# Mutating a nanobody against a Hydrocarboniphaga protein

The target was a putative polyhydroxyalkanoic acid system protein from Hydrocarboniphaga.

Target sequence: MADIEVVRAHGRSVAEARQIVDGLIGKLAKEFDLKHAWDGDTLKFERSGLSGQMAITAQDVKISAKLGMLLKPMKGRIEKEILGMLDRKLA

Starting nanobody, numbered sequentially along the chain: QVQLVESGGGSVQAGGSLRLSCAASGSLGDYDTVGWFRQAPGKEREGVAALFTSDGTTYYANSVKGRFTVSLDNAKNTVYLQMNSLKPEDTALYYCAALRLGRGSLGLSIPAYYWGQGTQVTVSA

Folding the sequences together gives this model.
Amino acid sequence: MADIEVVRAHGRSVAEARQIVDGLIGKLAKEFDLKHAWDGDTLKFERSGLSGQMAITAQDVKISAKLGMLLKPMKGRIEKEILGMLDRKLA
Amino acid sequence: QVQLVESGGGSVQAGGSLRLSCAASGSLGDYDTVGWFRQAPGKEREGVAALFTSDGTTYYANSVKGRFTVSLDNAKNTVYLQMNSLKPEDTALYYCAALRLGRGSLGLSIPAYYWGQGTQVTVSA
């Protein structure tokens, strides 16, 4: 079961949403030293202690992540920041 | 650079209790999360418990939930692991760990992890 599960609707095409997510992961990968790759319309990302995916559908972006033990207590802070970024970029 | 030193390990019979301590050379309040990991022979190191230093939020592995309690004493700069109702499966080398997050667009960046040398816990049937 994922530690973080968020969903946000988008009023964009899948291609536009994909471009936005690609921009976000580029920034996050640099800050968190994440490996990432697209598998269809799902962006997968991973590093030691943090892994997950951002799945794009015609209606929404679904984000799930598993947190290593030392990051689990910060789940709420991380989730709040992810939602804030999504709301700013997808709105 | 923080130095972490675990103590309080030892041998105990199943059902017993132990309290592990982790003393830090630097202020643990400067770190975002502190916690405990363990490694049994031939197995991978696993997370046991963690504590968010700013508000005391804790998380536990399912295998120890309800039996183990992690806590932080800022005045003594020490993190503790109270282990109750011990089982032979809890036998392992226990490590203290601390994590500090840098600043970035999320207020976070590449985390720096610090580890102790470990203290042995052996639980006899």
């Amino acid at each position: 079961m994922a530690d973080i599960e968020v969903v946000r609707a988008h009023g964009r095409s899948v291609a536009e949403a994909r471009q936005i997510v690609d921009g976000l992961i580029g920034k996050l990968a640099k800050e968190f030293d994440l490996k990432h790759a697209w598998d269809g319309d799902t962006l997968k990302f991973e590093r030691s202690g943090l892994s997950g995916q951002m799945a794009i559908t015609a209606q929404d972006v679904k984000i799930s992540a598993k947190l290593g033990m030392l990051l689990k207590p910060m789940k709420g802070r991380i989730e709040k920041e992810i939602l804030g970024m999504l709301d700013r970029k997808l709105a | 650079q923080v130095q972490l030193v675990e103590s309080g390990g030892g041998s105990v019979q199943a059902g017993g209790s132990l309290r592990l301590s982790c003393a830090a050379s630097g202020s643990l309040g400067d770190y975002d999360t502190v916690g405990w990991f363990r490694q049994a022979p031939g197995k991978e190191r696993e997370g046991v418990a963690a504590l968010f230093t700013s508000d005391g939020t804790t998380y536990y592995a399912n295998s120890v939930k309800g039996r183990f309690t992690v806590s932080l004493d800022n005045a003594k700069n020490t993190v503790y692991l109270q282990m109750n109702s011990l089982k032979p499966e809890d036998t392992a080398l226990y490590y203290c760990a601390a994590l500090r997050l840098g600043r970035g667009s999320l207020g976070l960046s590449i985390p720096a992890y610090y580890w102790g040398q470990g203290t042995q816990v052996t639980v006899s049937a």

All structures and outcomes here were computed, and none was measured experimentally.

## Design 1: G35->H and L51->I

When G35->H in CDR1 and L51->I in CDR2 were introduced, the predicted verdict for binding was impairment. Binder G35 had only grazed target L70, and L51 had no consistent partner. The mutant could not be placed reliably. Histidine may have been too bulky beside L70, but the two mutations were not tested separately. The starting nanobody remained the template.

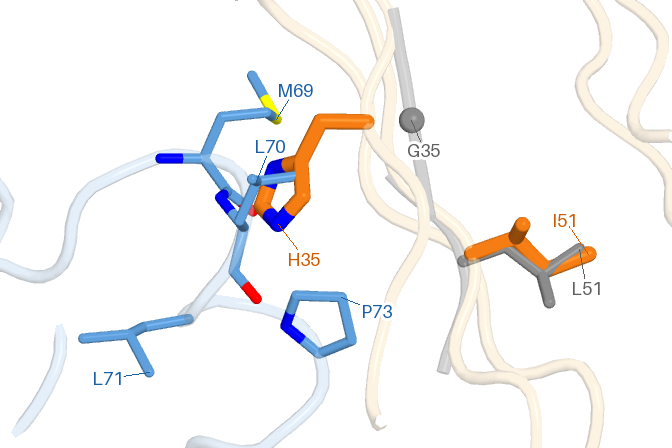
G35->H and L51->I overlaid on the template's pose, with old side chains gray, new ones orange, and target M69, L70, L71 and P73 blue. Throughout, dashed lines are the polar contacts of just the one model drawn; some don't hold up in repeat predictions, and the text doesn't count them.

## Design 2: T33->R and L51->V

The computed binding outcome for T33->R in CDR1 with L51->V, compared with the template, was a loss. Binder T33 had hydrogen-bonded to the backbone of target L70 while resting against L70 and P73. No convincing pose emerged, and the pair was dropped. A long, charged arginine probably could not reproduce that close fit, although the valine may also have mattered.

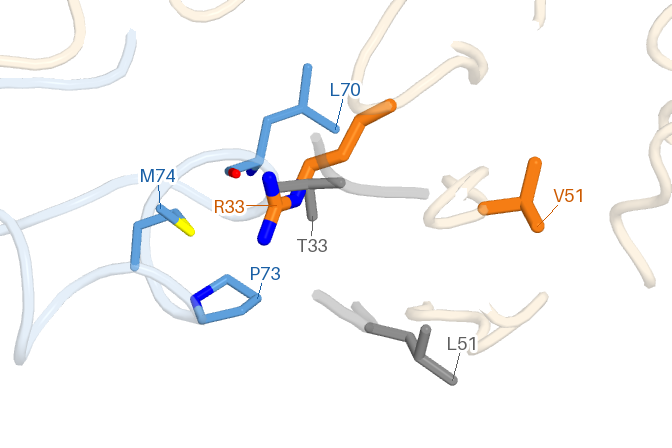
T33->R and L51->V, with target L70, P73 and M74.

## Design 3: A50->F and L108->Q

With A50->F in CDR2 and L108->Q in CDR3, the binder was predicted to underperform the template. Binder A50 had nestled against target M69, L70 and P73, and binder L108 against target F32. The mutant had no dependable pose and was set aside. Crowding at position 50 and added polarity at 108 were both plausible causes.

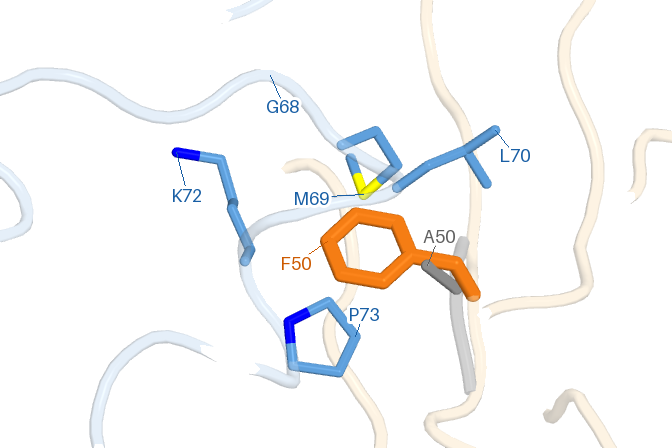
A50->F overlaid on the template's pose, with target G68, M69, L70, K72 and P73.

## Design 4: L108->Y and S109->Y

Introducing L108->Y and S109->Y into CDR3 gave a modelled verdict of no change. Binder residue 108 traded target F32 for L28 and M85. Residue 109, previously just brushing target E31 and F32, now hydrogen-bonded to R77 and leaned on E81. Binder D32 gained a salt bridge to target R77, but I110 lost its backbone hydrogen bond with target E31. Gains and losses may have cancelled, and the template stood.

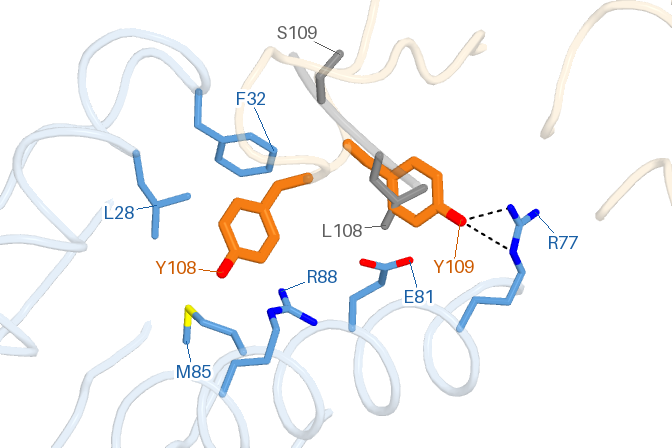
L108->Y and S109->Y, with the old binder overlaid on the new pose beside target L28, F32, R77, E81, M85 and R88.

## Design 5: L106->F

Against the template, the predicted outcome for L106->F in CDR3 was a wash. Phenylalanine met the same helical target residues as leucine, L28 and M85, so the larger hydrophobe apparently found nothing extra. Elsewhere, binder F52 slipped off target P73, and I110 off target D33. Leucine was retained.

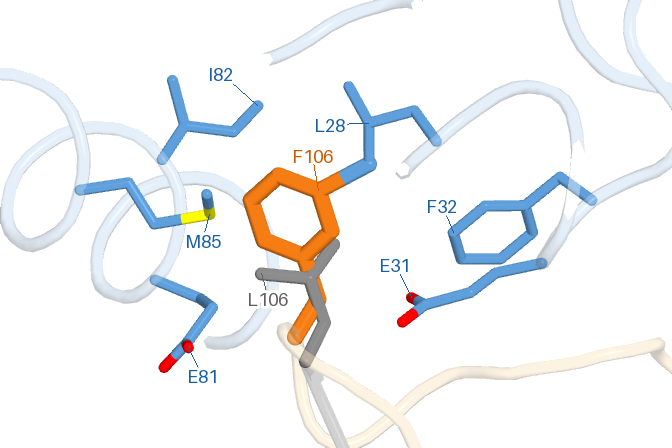
L106->F among target L28, E31, F32, E81, I82 and M85.

## Design 6: F52->R and I110->K

With F52->R in CDR2 and I110->K in CDR3, the binder was predicted to outbind the template by a wide margin. Binder F52 had lain against target P73 and M74, whereas R52 kept the P73 contact and hydrogen-bonded to its backbone. K110 preserved the backbone bond to target E31 and the contact with D33, but gave up isoleucine's packing against E31 and F32.

Binder D32 also formed a salt bridge with target R77, while binder T33 and L101 reached target M74 and I78, respectively. Binder A50 lost target P73, and P111 lost target R47. Arginine can donate to an exposed loop carbonyl, and lysine may have suited its acidic neighbors, but neither could be credited alone. This design became the template.

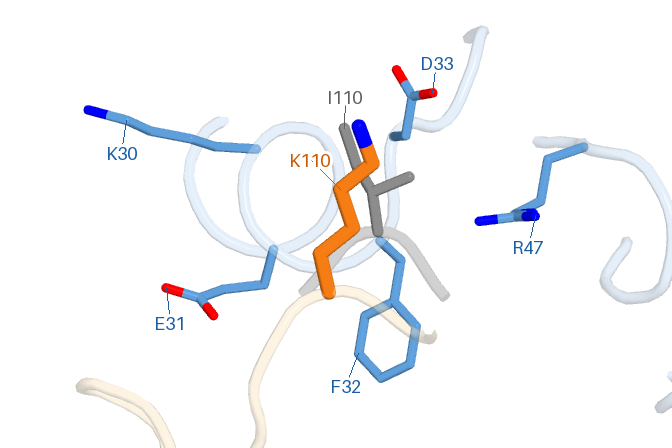
I110->K beside target K30, E31, F32, D33 and R47.

## Design 7: S105->T

When S105->T was made in CDR3, the computed verdict was unchanged binding. Both side chains hydrogen-bonded to target E31, suggesting that the shared hydroxyl did the work and the extra methyl added little. Serine stayed.

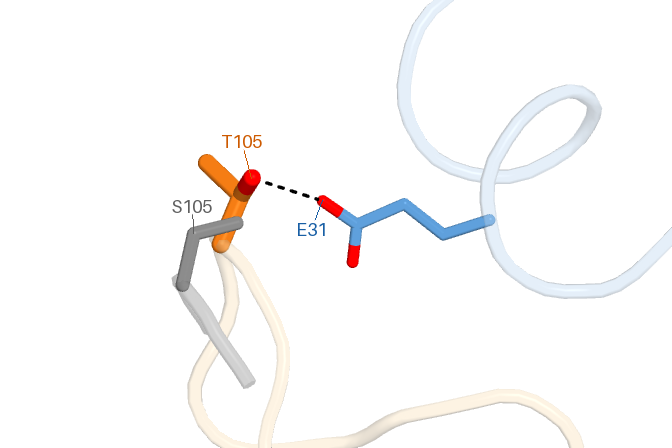
S105->T next to target E31.

## Design 8: L101->F

For L101->F in CDR3, the modelled comparison with the template was a wash. Leucine had touched target M74, R77 and I78, while phenylalanine touched L71, M74 and I78. Binder A50 and R52 picked up target P73 and M74, respectively, but G102 lost its backbone bond to target R77 and L106 left target K27. The ring seemed merely to redistribute contacts and was not kept.

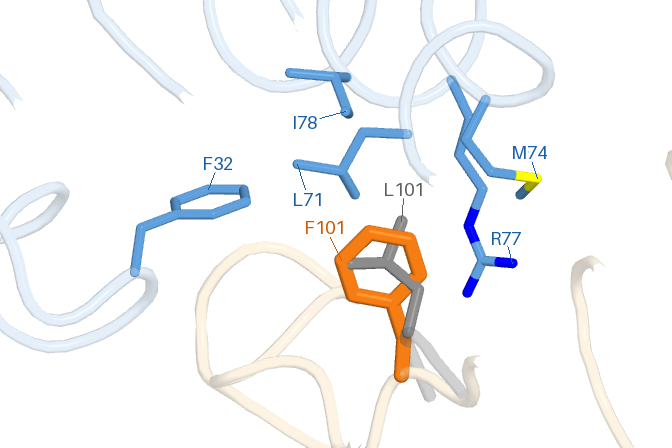
L101->F among target F32, L71, M74, R77 and I78.

## Design 9: D32->N

With D32->N in CDR1, the binder was expected to match the template. Asparagine stayed against target M74 but, being neutral, forfeited the salt bridge to R77. That bridge apparently contributed little in this setting. The template kept its aspartate.

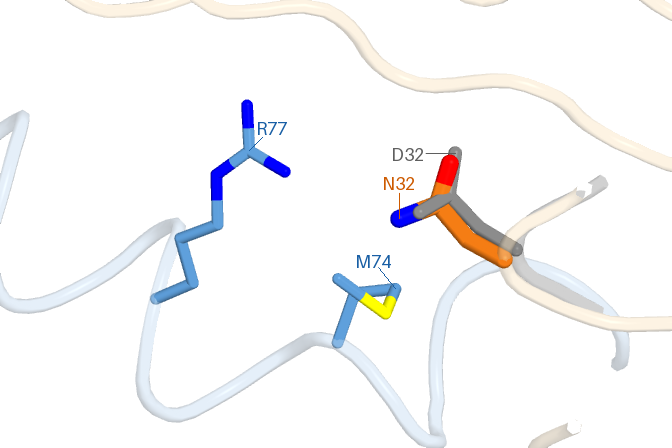
D32->N beside target M74 and R77.

## Design 10: T33->S and L106->T

Once T33->S and L106->T were introduced, the predicted verdict was improvement. Binder S33 retained the hydrogen bond to the target L70 backbone and the contact with P73, while shedding packing against L70 and M74. Binder L106 had touched target K27, L28 and M85, whereas T106 had no lasting partner. Binder A50 regained target P73, but these mostly lost contacts did not explain the gain. Both mutations entered the template.

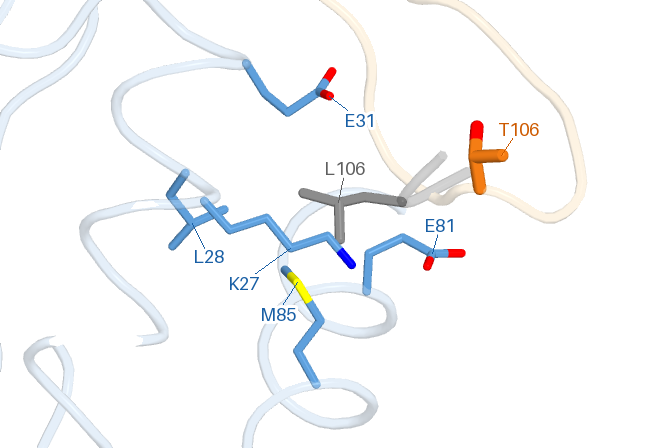
L106->T with target K27, L28, E31, E81 and M85.

## Design 11: S109->G and Y113->W

The computed outcome for S109->G and Y113->W in CDR3, relative to the template, was a wash. Binder residue 109 only skimmed target E31 and F32 either way, and residue 113 moved from target L70 to R47 and L71. Binder L108 gained target R77, but L101 lost target I78 and its backbone bond to R77, and K110 lost its backbone bond to target E31. Those losses may have offset the indole's wider reach. Neither mutation was kept.

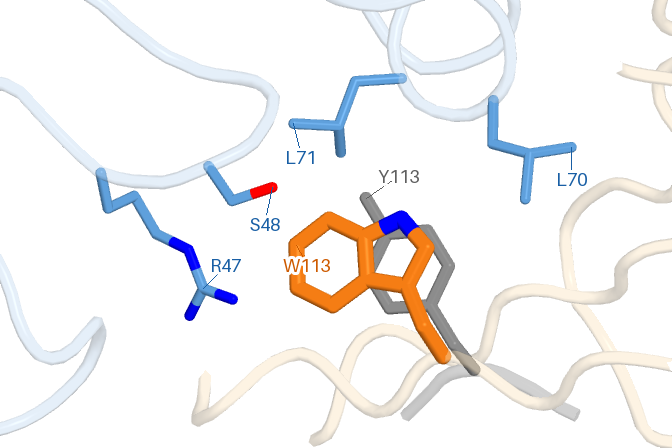
Y113->W near target R47, S48, L70 and L71.

## Design 12: G102->L

With G102->L in CDR3, the binder was predicted to outbind the template. The glycine backbone had hydrogen-bonded to target R77, yet leucine made no persistent contact. Instead, binder L108 settled against target L28 and I82, and the T106 backbone bonded to target R88. Binder R103 no longer sat near the like charge of target R77, although L101 lost target I78 and its backbone bond to R77. Replacing a flexible glycine probably helped by reshaping the loop, and the mutation was carried forward.

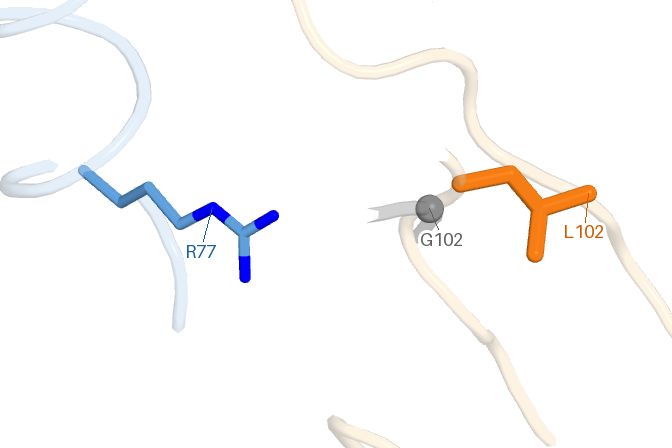
G102->L near target R77.

## Design 13: D32->N and T53->I

When D32->N was combined with T53->I in CDR2, the modelled verdict was severe impairment. Binder D32 had contacted target M74 and paired with R77, while T53 had no regular partner. No trustworthy pose remained, and both mutations were discarded. Since D32->N alone had been tolerated, suspicion fell on an indirect effect of isoleucine or on the combination, though the salt bridge might have mattered more in this newer template.

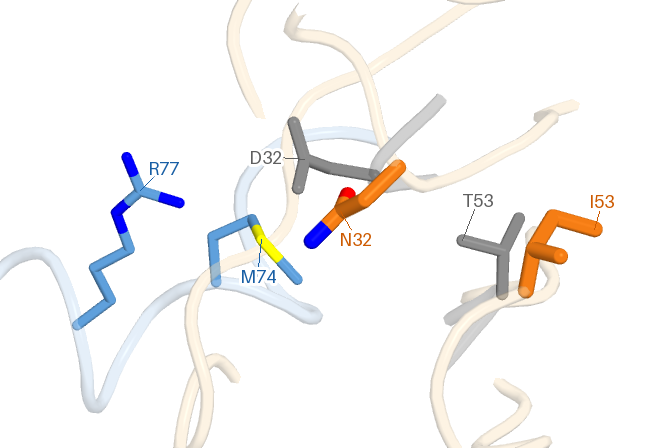
T53->I and D32->N overlaid on the template's pose, with target M74 and R77.

## Design 14: T106->F

Compared with the template, the predicted binding outcome for T106->F was a gain. Threonine had touched target L28 and made a backbone hydrogen bond to R88. Phenylalanine kept both and added target L24, K27, M85 and K89, presumably using the lysines' aliphatic stems as well as the hydrophobic residues. The same ring had only matched leucine in design 5, so its value probably depended on the residue replaced and the remodelled loop. F106 joined the template.

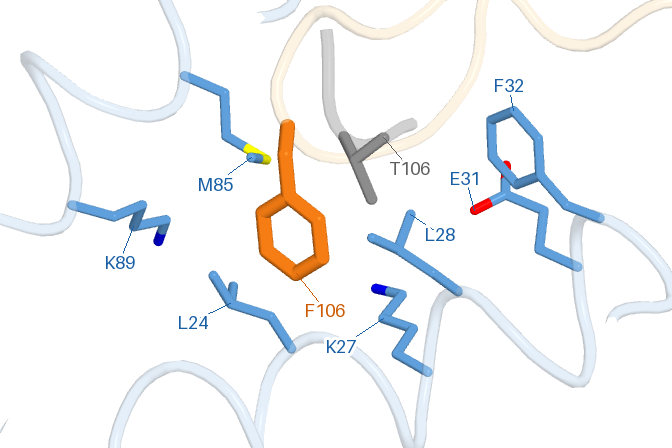
T106->F among target L24, K27, L28, E31, F32, M85 and K89.

## Design 15: S109->N

With S109->N in place, the binder was expected to underperform the template. Once peripheral, binder S109 by now hydrogen-bonded to target R77 and E81, with a further bond from its backbone to E81. Asparagine maintained the E81 bonds and packed against that residue, but lost R77. The shorter hydroxyl side chain seemed better placed to link both partners, and serine remained.

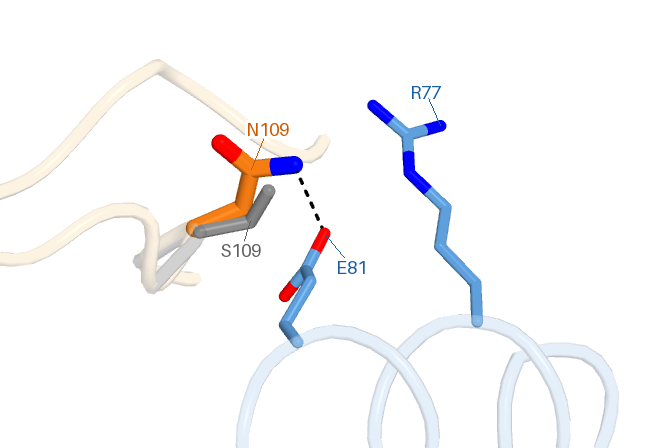
S109->N beside target R77 and E81.

## Design 16: F106->W

Introducing F106->W gave a computed verdict of impaired binding. Tryptophan retained target L24, K27, L28 and K89 and the backbone bond to R88, but lost M85. The larger indole probably fitted this helical surface less snugly, so phenylalanine stayed.

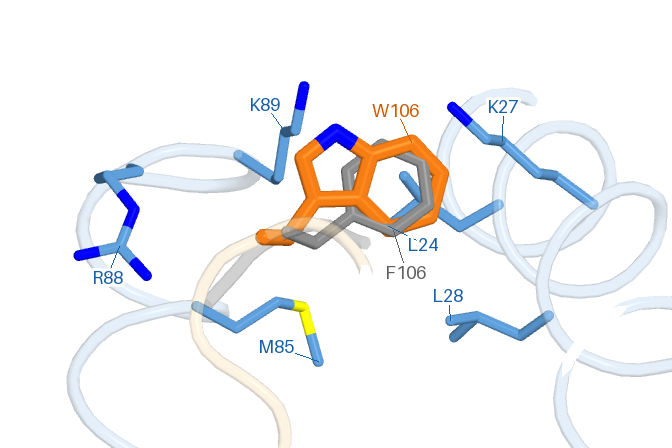
F106->W among target L24, K27, L28, M85, R88 and K89.

## The resulting nanobody and the target's preferences

Design 14 was the best overall, carrying T33->S, F52->R, G102->L, L106->F and I110->K relative to the start. It was predicted to bind far better than the starting nanobody, with a confidently modelled interface.

Final sequence: QVQLVESGGGSVQAGGSLRLSCAASGSLGDYDSVGWFRQAPGKEREGVAALRTSDGTTYYANSVKGRFTVSLDNAKNTVYLQMNSLKPEDTALYYCAALRLLRGSFGLSKPAYYWGQGTQVTVSA

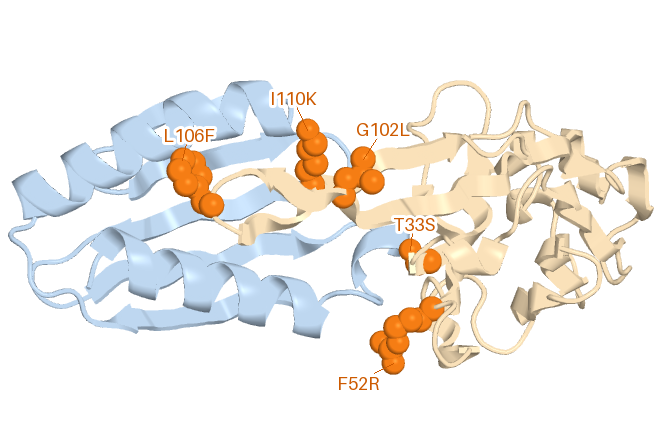
The final complex, with the target pale blue, the binder pale orange and side chains differing from the start as orange spheres.

The predictions favored a binder that gripped two patches. At target M69 to M74, binder F37, A50, Y59, L99, L101 and Y113 supplied nonpolar packing, while S33 and R52 hydrogen-bonded to the target backbone. This patch appeared to suit a small hydroxyl at 33, a small residue at 50 and arginine at 52, although R52 was only introduced together with K110, which ended up against target E31 and F32.

On the target's helices, the models favored phenylalanine at binder 106, spanning target L24, L28 and M85, with hydrophobic L108 alongside. Hydroxyls at 105 and 109 met the charged target residues E31, R77 and E81. Leucine at 102 seemed to support this arrangement without a contact of its own.

In that setting, the predictions argued against tryptophan at 106 and asparagine at 109. More tentatively, because each came with a second mutation, they also disfavored bulky residues at 33, 35 and 50, glutamine at 108 and isoleucine at 53.